Designing a nanobody against the toxin CcdB

The target is CcdB, a bacterial toxin from Pseudomonadota. The site is a surface formed from helices, strands and the loops between them.

Target sequence: MNRFDVVRNGDSASQRRVPYLLIVQSELLADFPTHVVVPLIRQKGVGSTPASLLNPRFDIENETLVMFTQQLAGLPKRYLGKLVCNLEAQRNTIVRALDFLFDGI

Starting nanobody: QVKLEESGGGLVQAGGSLRLSCAASGSTSGVNYMGWFRQAPGKEREFVADIDLAIGDTYYADSVKGRFTIYRDNYKNTVYLQMNSLKPEDTAVYYCNAYIVLGLIHYWGQGTQVTVSS

Backbone model:
Amino acid sequence: MNRFDVVRNGDSASQRRVPYLLIVQSELLADFPTHVVVPLIRQKGVGSTPASLLNPRFDIENETLVMFTQQLAGLPKRYLGKLVCNLEAQRNTIVRALDFLFDGI
Amino acid sequence: QVKLEESGGGLVQAGGSLRLSCAASGSTSGVNYMGWFRQAPGKEREFVADIDLAIGDTYYADSVKGRFTIYRDNYKNTVYLQMNSLKPEDTAVYYCNAYIVLGLIHYWGQGTQVTVSS
């Protein structure tokens, strides 16, 4: 499990709204029983909030998903499904969202 | 600690209409989505429709598109399912669902029976 891996959401009841989870935890912590993830959600309309830095969008399997940074959580490994892709190429965008969540601008 | 109370089920002839209601109470401020699943006898529970409580966008199962409409009442933490052009295959127990993305937590109502006679 590598940082910025995108995995399928293993919870079948929420998969429709939250199809993927983005791993934001360091690989150095891979032995932990939980992993810190950010949900990637389906959202058809634009929210009224001006929080584009907090909630960037990514294309996953030909679908645009929203990184719902404010809802990050430590989840048990059983929720982490099949690897889909890795967003290392987008690390600056992801790290800026995390920095905004924790520190502001 | 979200409590969901469904109402509006009943018996209706094919082609008829019903409106289901689900009222949420308790610690509702963290709930992101509310919606409906249904379970017919001998079948698995299946998704019907849901709504994003913040922005109002909706999803529907293909089997109900064009016939069912989900909407919300901002004042009462209540979600409605308007079911039109009902068919016998819509017969099921309908369960309200609320869920919180943080921790992937689901709450379920007790269910309300919908029976569509031919």

All structures and changes in binding described here come from computation, not measurement. Numbering is sequential along each chain and follows no antibody scheme. Every mutation is in the nanobody and is made on the current lead, the best design so far.

What happens with tyrosine in place of Asn32 in CDR1, plus leucine in place of Tyr99 and arginine in place of Leu102 in CDR3? Asn32 grazes target Phe68 and Gln71, Tyr99 rests on target Ser14, and Leu102 meets Gln71, hydrogen-bonding through its backbone. The mutant is predicted to bind far more tightly and becomes the current lead. Tyr32 lies against Phe68 and hydrogen-bonds to Gln71, while the other two positions keep their partners. The ring may fill spare room, though no mutation can be credited alone.

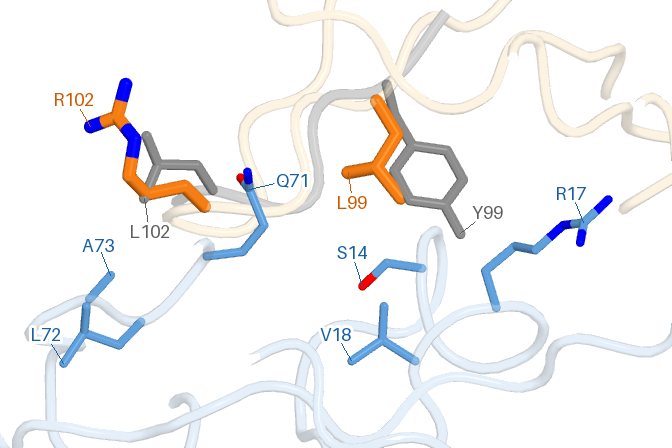
Arginine in place of Leu102 and leucine in place of Tyr99, old side chains gray and new orange, with target residues including Ser14 and Gln71 in blue. The close-ups each come from a single predicted structure, whose polar contacts are dashed; the text counts only contacts that most of the models share.

What about leucine in place of Asp50 and serine in place of Asp52 in CDR2, with tyrosine in place of Val101? Asp50 forms a salt bridge with target Arg17, which Asp52 only brushes, and Val101 sits against target Pro39, Phe68 and Gln71. Predicted binding is much weaker, with no reliable model of the complex. Lost charge pairing and crowding at 101 are both plausible causes.

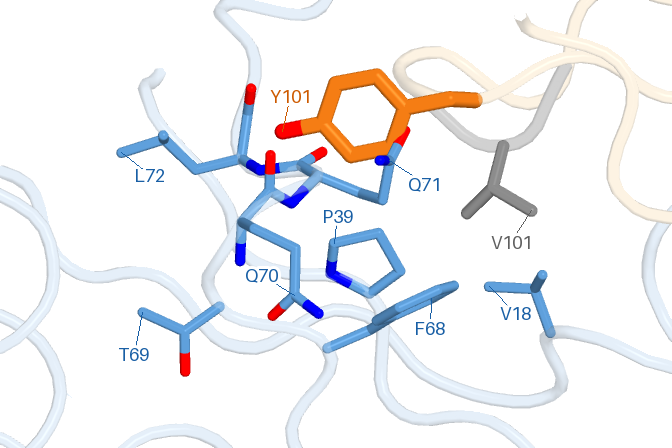
Tyrosine in place of Val101, overlaid on the earlier pose near target Pro39, Phe68 and Gln71.

How do tryptophan in place of Tyr59 and glutamine in place of both Val101 and Arg102 fare? Tyr59, in CDR2, contacts target Arg17, Arg42 and Lys44, and the other two share target Gln71. The set is predicted to be very damaging, and the nanobody's placement is uncertain. Polar Gln101 may suit the nonpolar target Pro39 and Phe68 poorly.

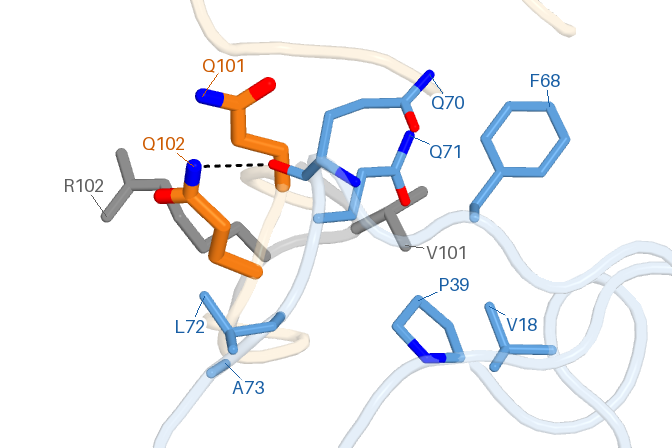
Glutamine in place of Val101 and Arg102, near target Phe68 and Gln71.

What follows from tryptophan in place of Asp57, tyrosine in place of Thr58 and aspartate in place of His106? In CDR2, Asp57 pairs with target Arg17 and the Thr58 backbone hydrogen-bonds to target Lys44. In CDR3, His106 hydrogen-bonds to target Asp11. This mutant is predicted to bind far more weakly and yields no dependable structure. It removes a salt bridge and may set like charges together at Asp11.

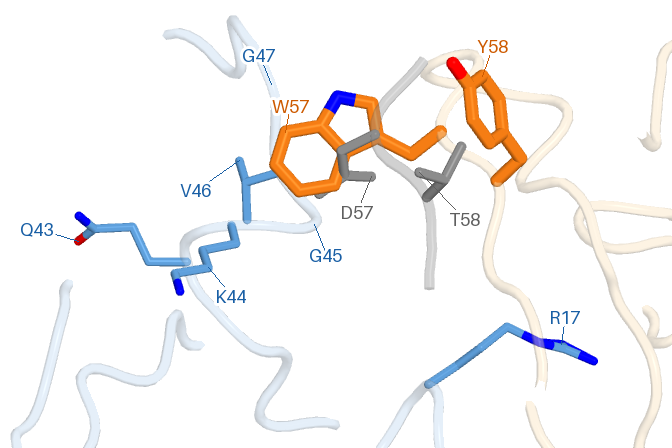
Tryptophan in place of Asp57 and tyrosine in place of Thr58, near target Arg17 and Lys44.

What does serine in place of Ile51 do? This CDR2 isoleucine hardly reaches target Arg17. The mutation is predicted to be tolerated, with binding about unchanged, and is not kept. Ser51 stays just as peripheral, while its neighbours trade some packing for hydrogen bonds to target Gln43, perhaps an even exchange.

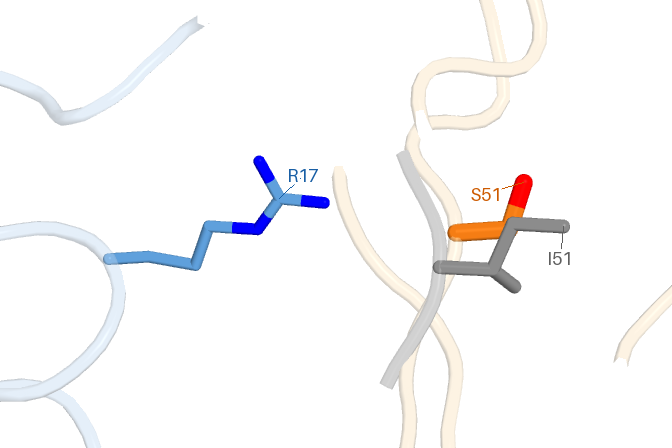
Serine in place of Ile51, with target Arg17.

And phenylalanine in place of Tyr32, aspartate in place of Tyr33 and leucine in place of Ile55? On the target, Tyr32 meets Phe68 and Gln71, Tyr33 meets Arg17, and Ile55 meets Gln43 and Gly45. Weaker binding is predicted. Phe32 cannot make the hydrogen bond to Gln71, and Leu55 adds target Gly47. Asp33 gains a salt bridge to Arg17 as nanobody Asp57 loses its own, suggesting that the acids compete.

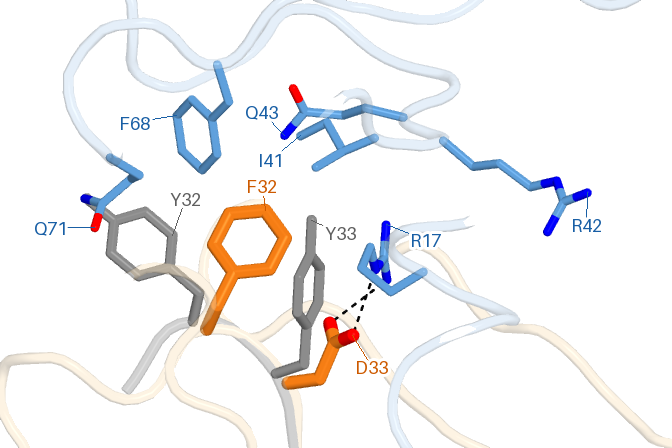
Phenylalanine in place of Tyr32 and aspartate in place of Tyr33, near target Arg17, Phe68 and Gln71.

How does arginine in place of Tyr59 fare? The tyrosine lies against target Arg17, Arg42 and Lys44. The mutant is predicted to bind more weakly. Arg59 still touches Arg17 but brings positive charge close to it and to Arg42, so repulsion is likely.

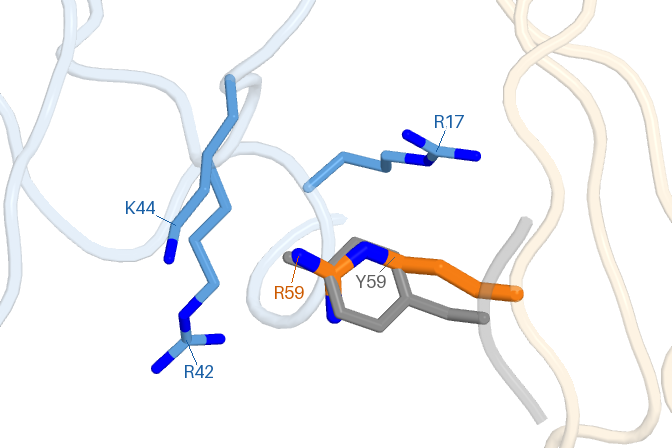
Arginine in place of Tyr59, near target Arg17, Arg42 and Lys44.

What comes of isoleucine in place of Thr28, asparagine in place of Tyr32 and glutamine in place of Ala54? Only Tyr32 has steady target partners, Phe68 and Gln71. The combination is predicted to be severely damaging, leaving no trustworthy pose. Losing the tyrosine is the likeliest cause, though it is not isolated.

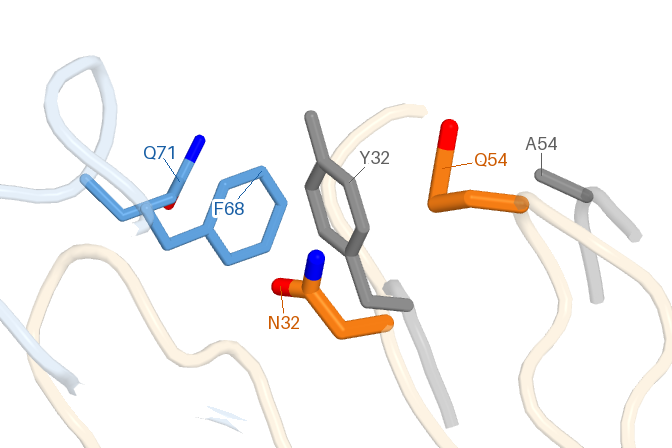
Asparagine in place of Tyr32 and glutamine in place of Ala54, overlaid on the earlier pose with target Phe68 and Gln71.

What about leucine in place of Tyr32, isoleucine in place of Asp52 and serine in place of Thr58? Tyr32 and the Thr58 backbone hydrogen-bond to target Gln71 and Lys44 respectively, and Asp52 skims target Arg17. Predicted binding weakens. Ile52 leans on Arg17 and Lys44, but those hydrogen bonds disappear, and nanobody Asp57 shifts its salt bridge from Arg17 to Lys44. The added packing apparently fails to compensate.

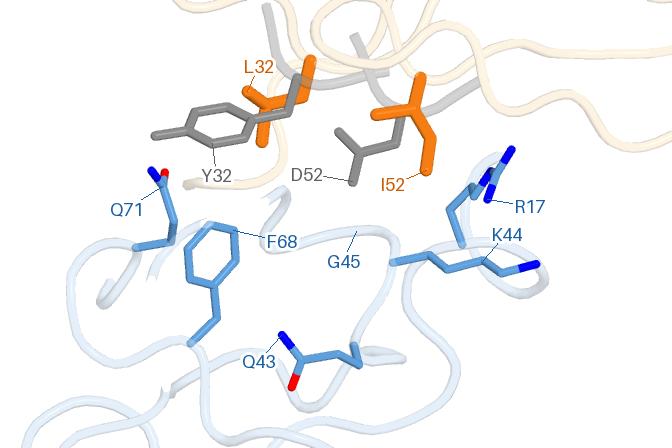
Leucine in place of Tyr32 and isoleucine in place of Asp52, near target Arg17, Lys44 and Phe68.

What happens with valine in place of Tyr32, leucine in place of Asp57 and lysine in place of Arg102? Tyr32 and Arg102 engage target Gln71, while Asp57 holds target Arg17 and Lys44. The mutant is predicted to bind much more weakly, and its contacts cannot be assigned. Leucine resembles aspartate in size but lacks its charge, a probable cost beside Arg17.

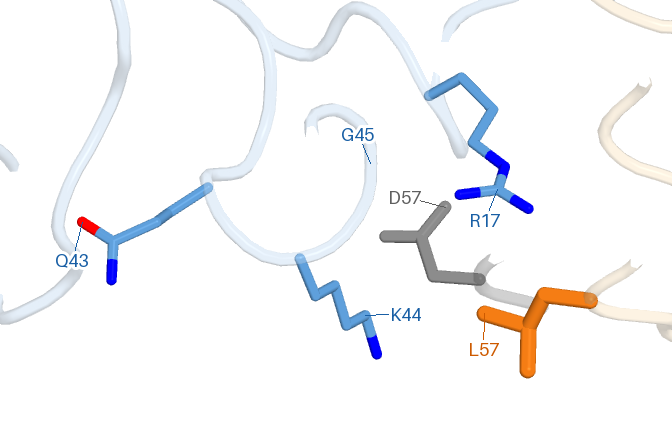
Leucine in place of Asp57, near target Arg17 and Lys44.

What does lysine in place of Tyr59 do? The ring it replaces touches target Arg17, Arg42 and Lys44. The mutation is predicted to be damaging. Lys59 keeps only Arg17, and nanobody Asp57 loses its hydrogen bond to the Lys44 backbone. Like charges probably repel here too.

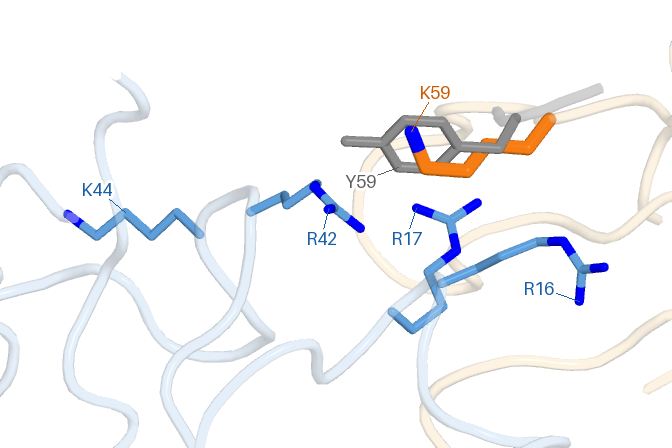
Lysine in place of Tyr59, near target Arg16, Arg17, Arg42 and Lys44.

How do glutamine in place of Ala54, phenylalanine in place of Leu99 and isoleucine in place of Val101 fare? Ala54 has no lasting contact, Leu99 touches target Ser14, and Val101 meets target Pro39, Phe68 and Gln71. Predicted to bind more tightly, this mutant becomes the current lead. Phe99 also reaches target Val18, Ile101 keeps the same partners, and Gln54 stays clear. Fuller nonpolar packing may outweigh some lost CDR2 contacts, but the contributions cannot be separated.

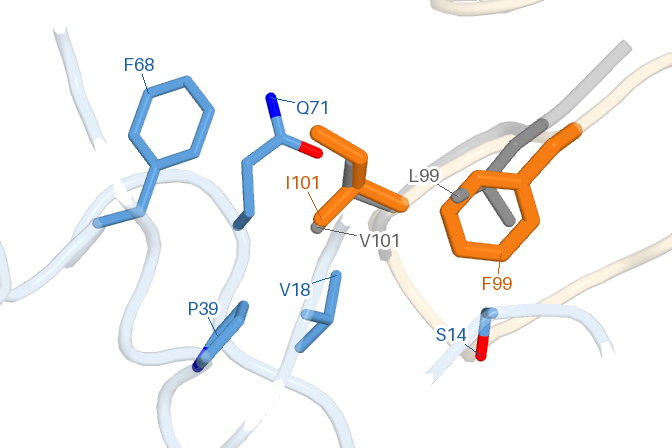
Isoleucine in place of Val101 and phenylalanine in place of Leu99, near target Ser14, Val18, Pro39 and Phe68.

What follows from glutamine in place of Tyr33, asparagine in place of Phe99 and tyrosine in place of Gly103? On the target, Tyr33 covers Arg17, Phe99 covers Ser14 and Val18, and Gly103 grazes Ala73 and Leu75. Far weaker binding is predicted, without a settled pose. Removing the rings may cost packing, and Tyr103 may lack room.

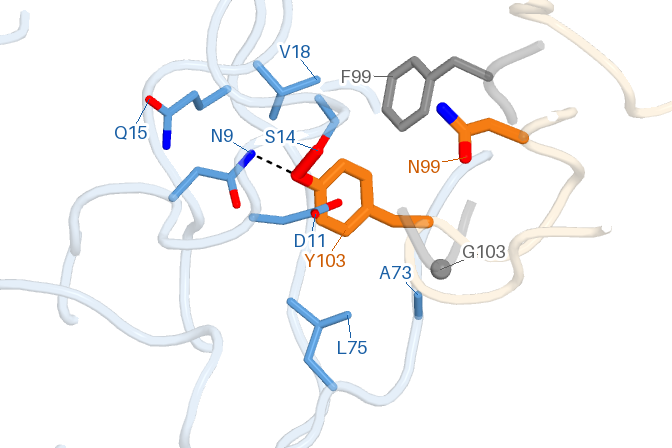
Tyrosine in place of Gly103 and asparagine in place of Phe99, near target Ser14, Val18, Ala73 and Leu75.

And lysine in place of Tyr59, leucine in place of Arg102 and valine in place of Leu104? Tyr59 now rests on target Arg16, Arg102 on target Gln71, and Leu104 on target Val18 and Leu75. Together they are predicted to be highly damaging, and no reliable complex emerges. Lys59 was already unfavourable alone, and the shorter valine may add to the loss.

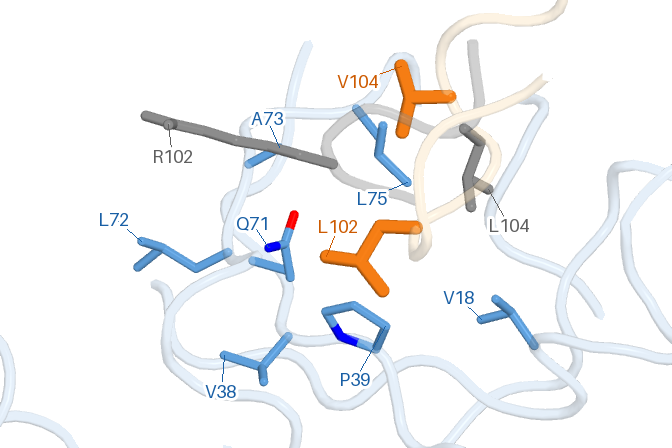
Leucine in place of Arg102 and valine in place of Leu104, overlaid on the earlier pose near target Val18, Gln71 and Leu75.

What comes of alanine in place of Ile51 and asparagine in place of both Tyr59 and Gly103? Tyr59 contacts target Arg16, while the others scarcely meet the target. The mutant is predicted to bind far more weakly. All three new residues make only glancing contact, and nanobody Leu104 leaves target Val18. Thinner packing in both loops could be responsible.

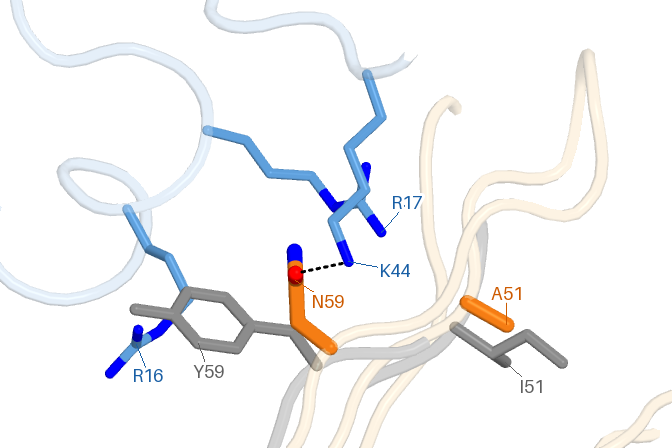
Asparagine in place of Tyr59 and alanine in place of Ile51, with target Arg16, Arg17 and Lys44.

What does glycine in place of Asp52 do? The aspartate only brushes target Arg17. The mutation is predicted to be advantageous and joins the current lead. Gly52 is equally marginal, but nanobody Tyr32 now hydrogen-bonds to the backbone of target Gly45, and nanobody Ile55 reaches target Val46 and Gly47. The benefit looks indirect, with glycine perhaps letting the loops settle closer.

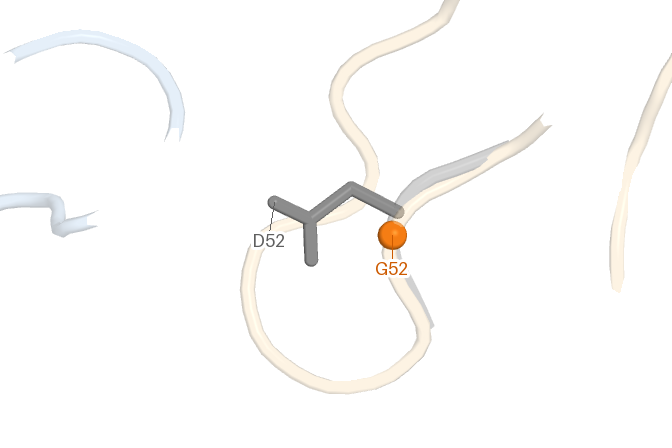
Glycine in place of Asp52, with no target residue near enough to draw.

How does glutamine in place of Asp57 fare? The aspartate makes a salt bridge and a backbone hydrogen bond to target Arg17 and touches target Lys44. Predicted binding drops sharply. Gln57 retains only Lys44, and nanobody Tyr32 loses its bond to target Gly45. Polarity without charge seems insufficient here.

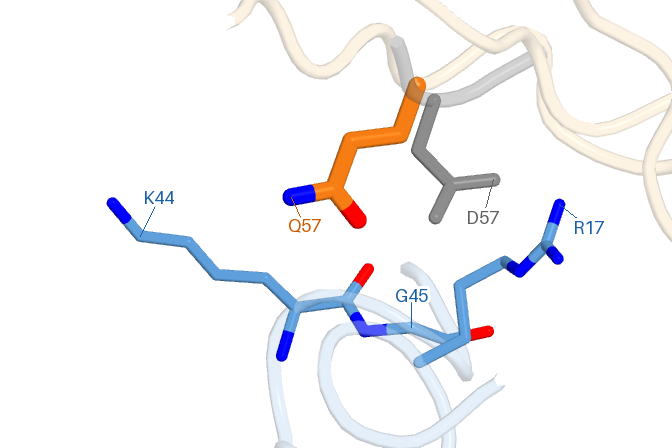
Glutamine in place of Asp57, near target Arg17, Lys44 and Gly45.

What about phenylalanine in place of both Asp50 and Tyr59, with isoleucine in place of Leu104? On the target, Asp50 pairs with Arg17, Tyr59 meets Arg16 and Arg17, and Leu104 meets Val18, Leu75 and Tyr79. This mutant is predicted to bind much more weakly, with its pose unresolved. Trading a salt bridge for a bulky ring is a likely contributor.

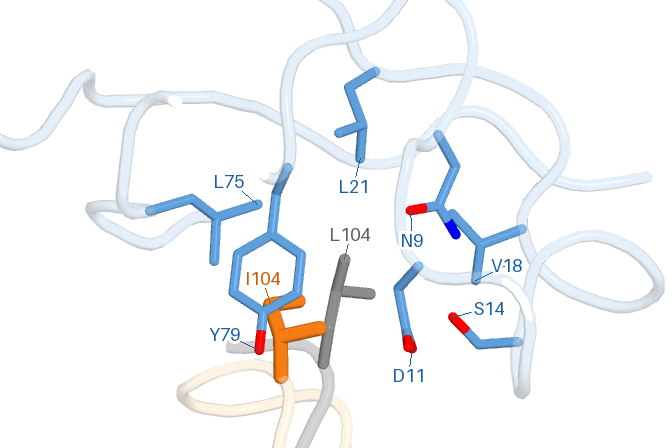
Isoleucine in place of Leu104, overlaid on the earlier pose near target Val18, Leu75 and Tyr79.

Which design is best overall? It is the lead carrying Tyr32, Gly52, Gln54, Phe99, Ile101 and Arg102. Its interface is modelled confidently, and it is predicted to bind far more tightly than the starting nanobody.

Final sequence: QVKLEESGGGLVQAGGSLRLSCAASGSTSGVYYMGWFRQAPGKEREFVADIGLQIGDTYYADSVKGRFTIYRDNYKNTVYLQMNSLKPEDTAVYYCNAFIIRGLIHYWGQGTQVTVSS

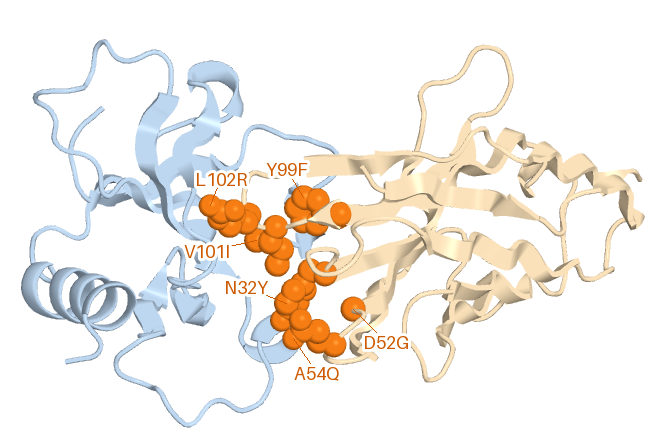
The final complex, with the target pale blue, the nanobody pale orange and side chains that differ from the start as orange spheres.

What does CcdB want from a binder? Around target Arg16 and Arg17, the predictions favor acids flanked by aromatic rings: nanobody Asp50 and Asp57 pair with Arg17, while Tyr33, Phe47 and Tyr59 lie against the arginines. Of the acids, Asp57 has the clearest support, since it was changed alone. Nearby they favor glycine at nanobody position 52, and tyrosine at 32, which offers a ring to target Phe68 and can also hydrogen-bond.

In CDR3 they favor nonpolar side chains, though the evidence comes from combined mutations: Phe99 against target Ser14 and Val18, Ile101 against target Pro39 and Phe68, and Leu104 against target Val18, Leu75 and Tyr79. Nanobody Arg102 adds hydrogen bonds to target Gln71 and Leu72, and His106 to target Asp11. The predictions argue against positive charge at nanobody position 59 and against neutralising Asp57, and more tentatively against replacing Asp50 or Tyr32, making 99 or 101 polar, or enlarging Gly103.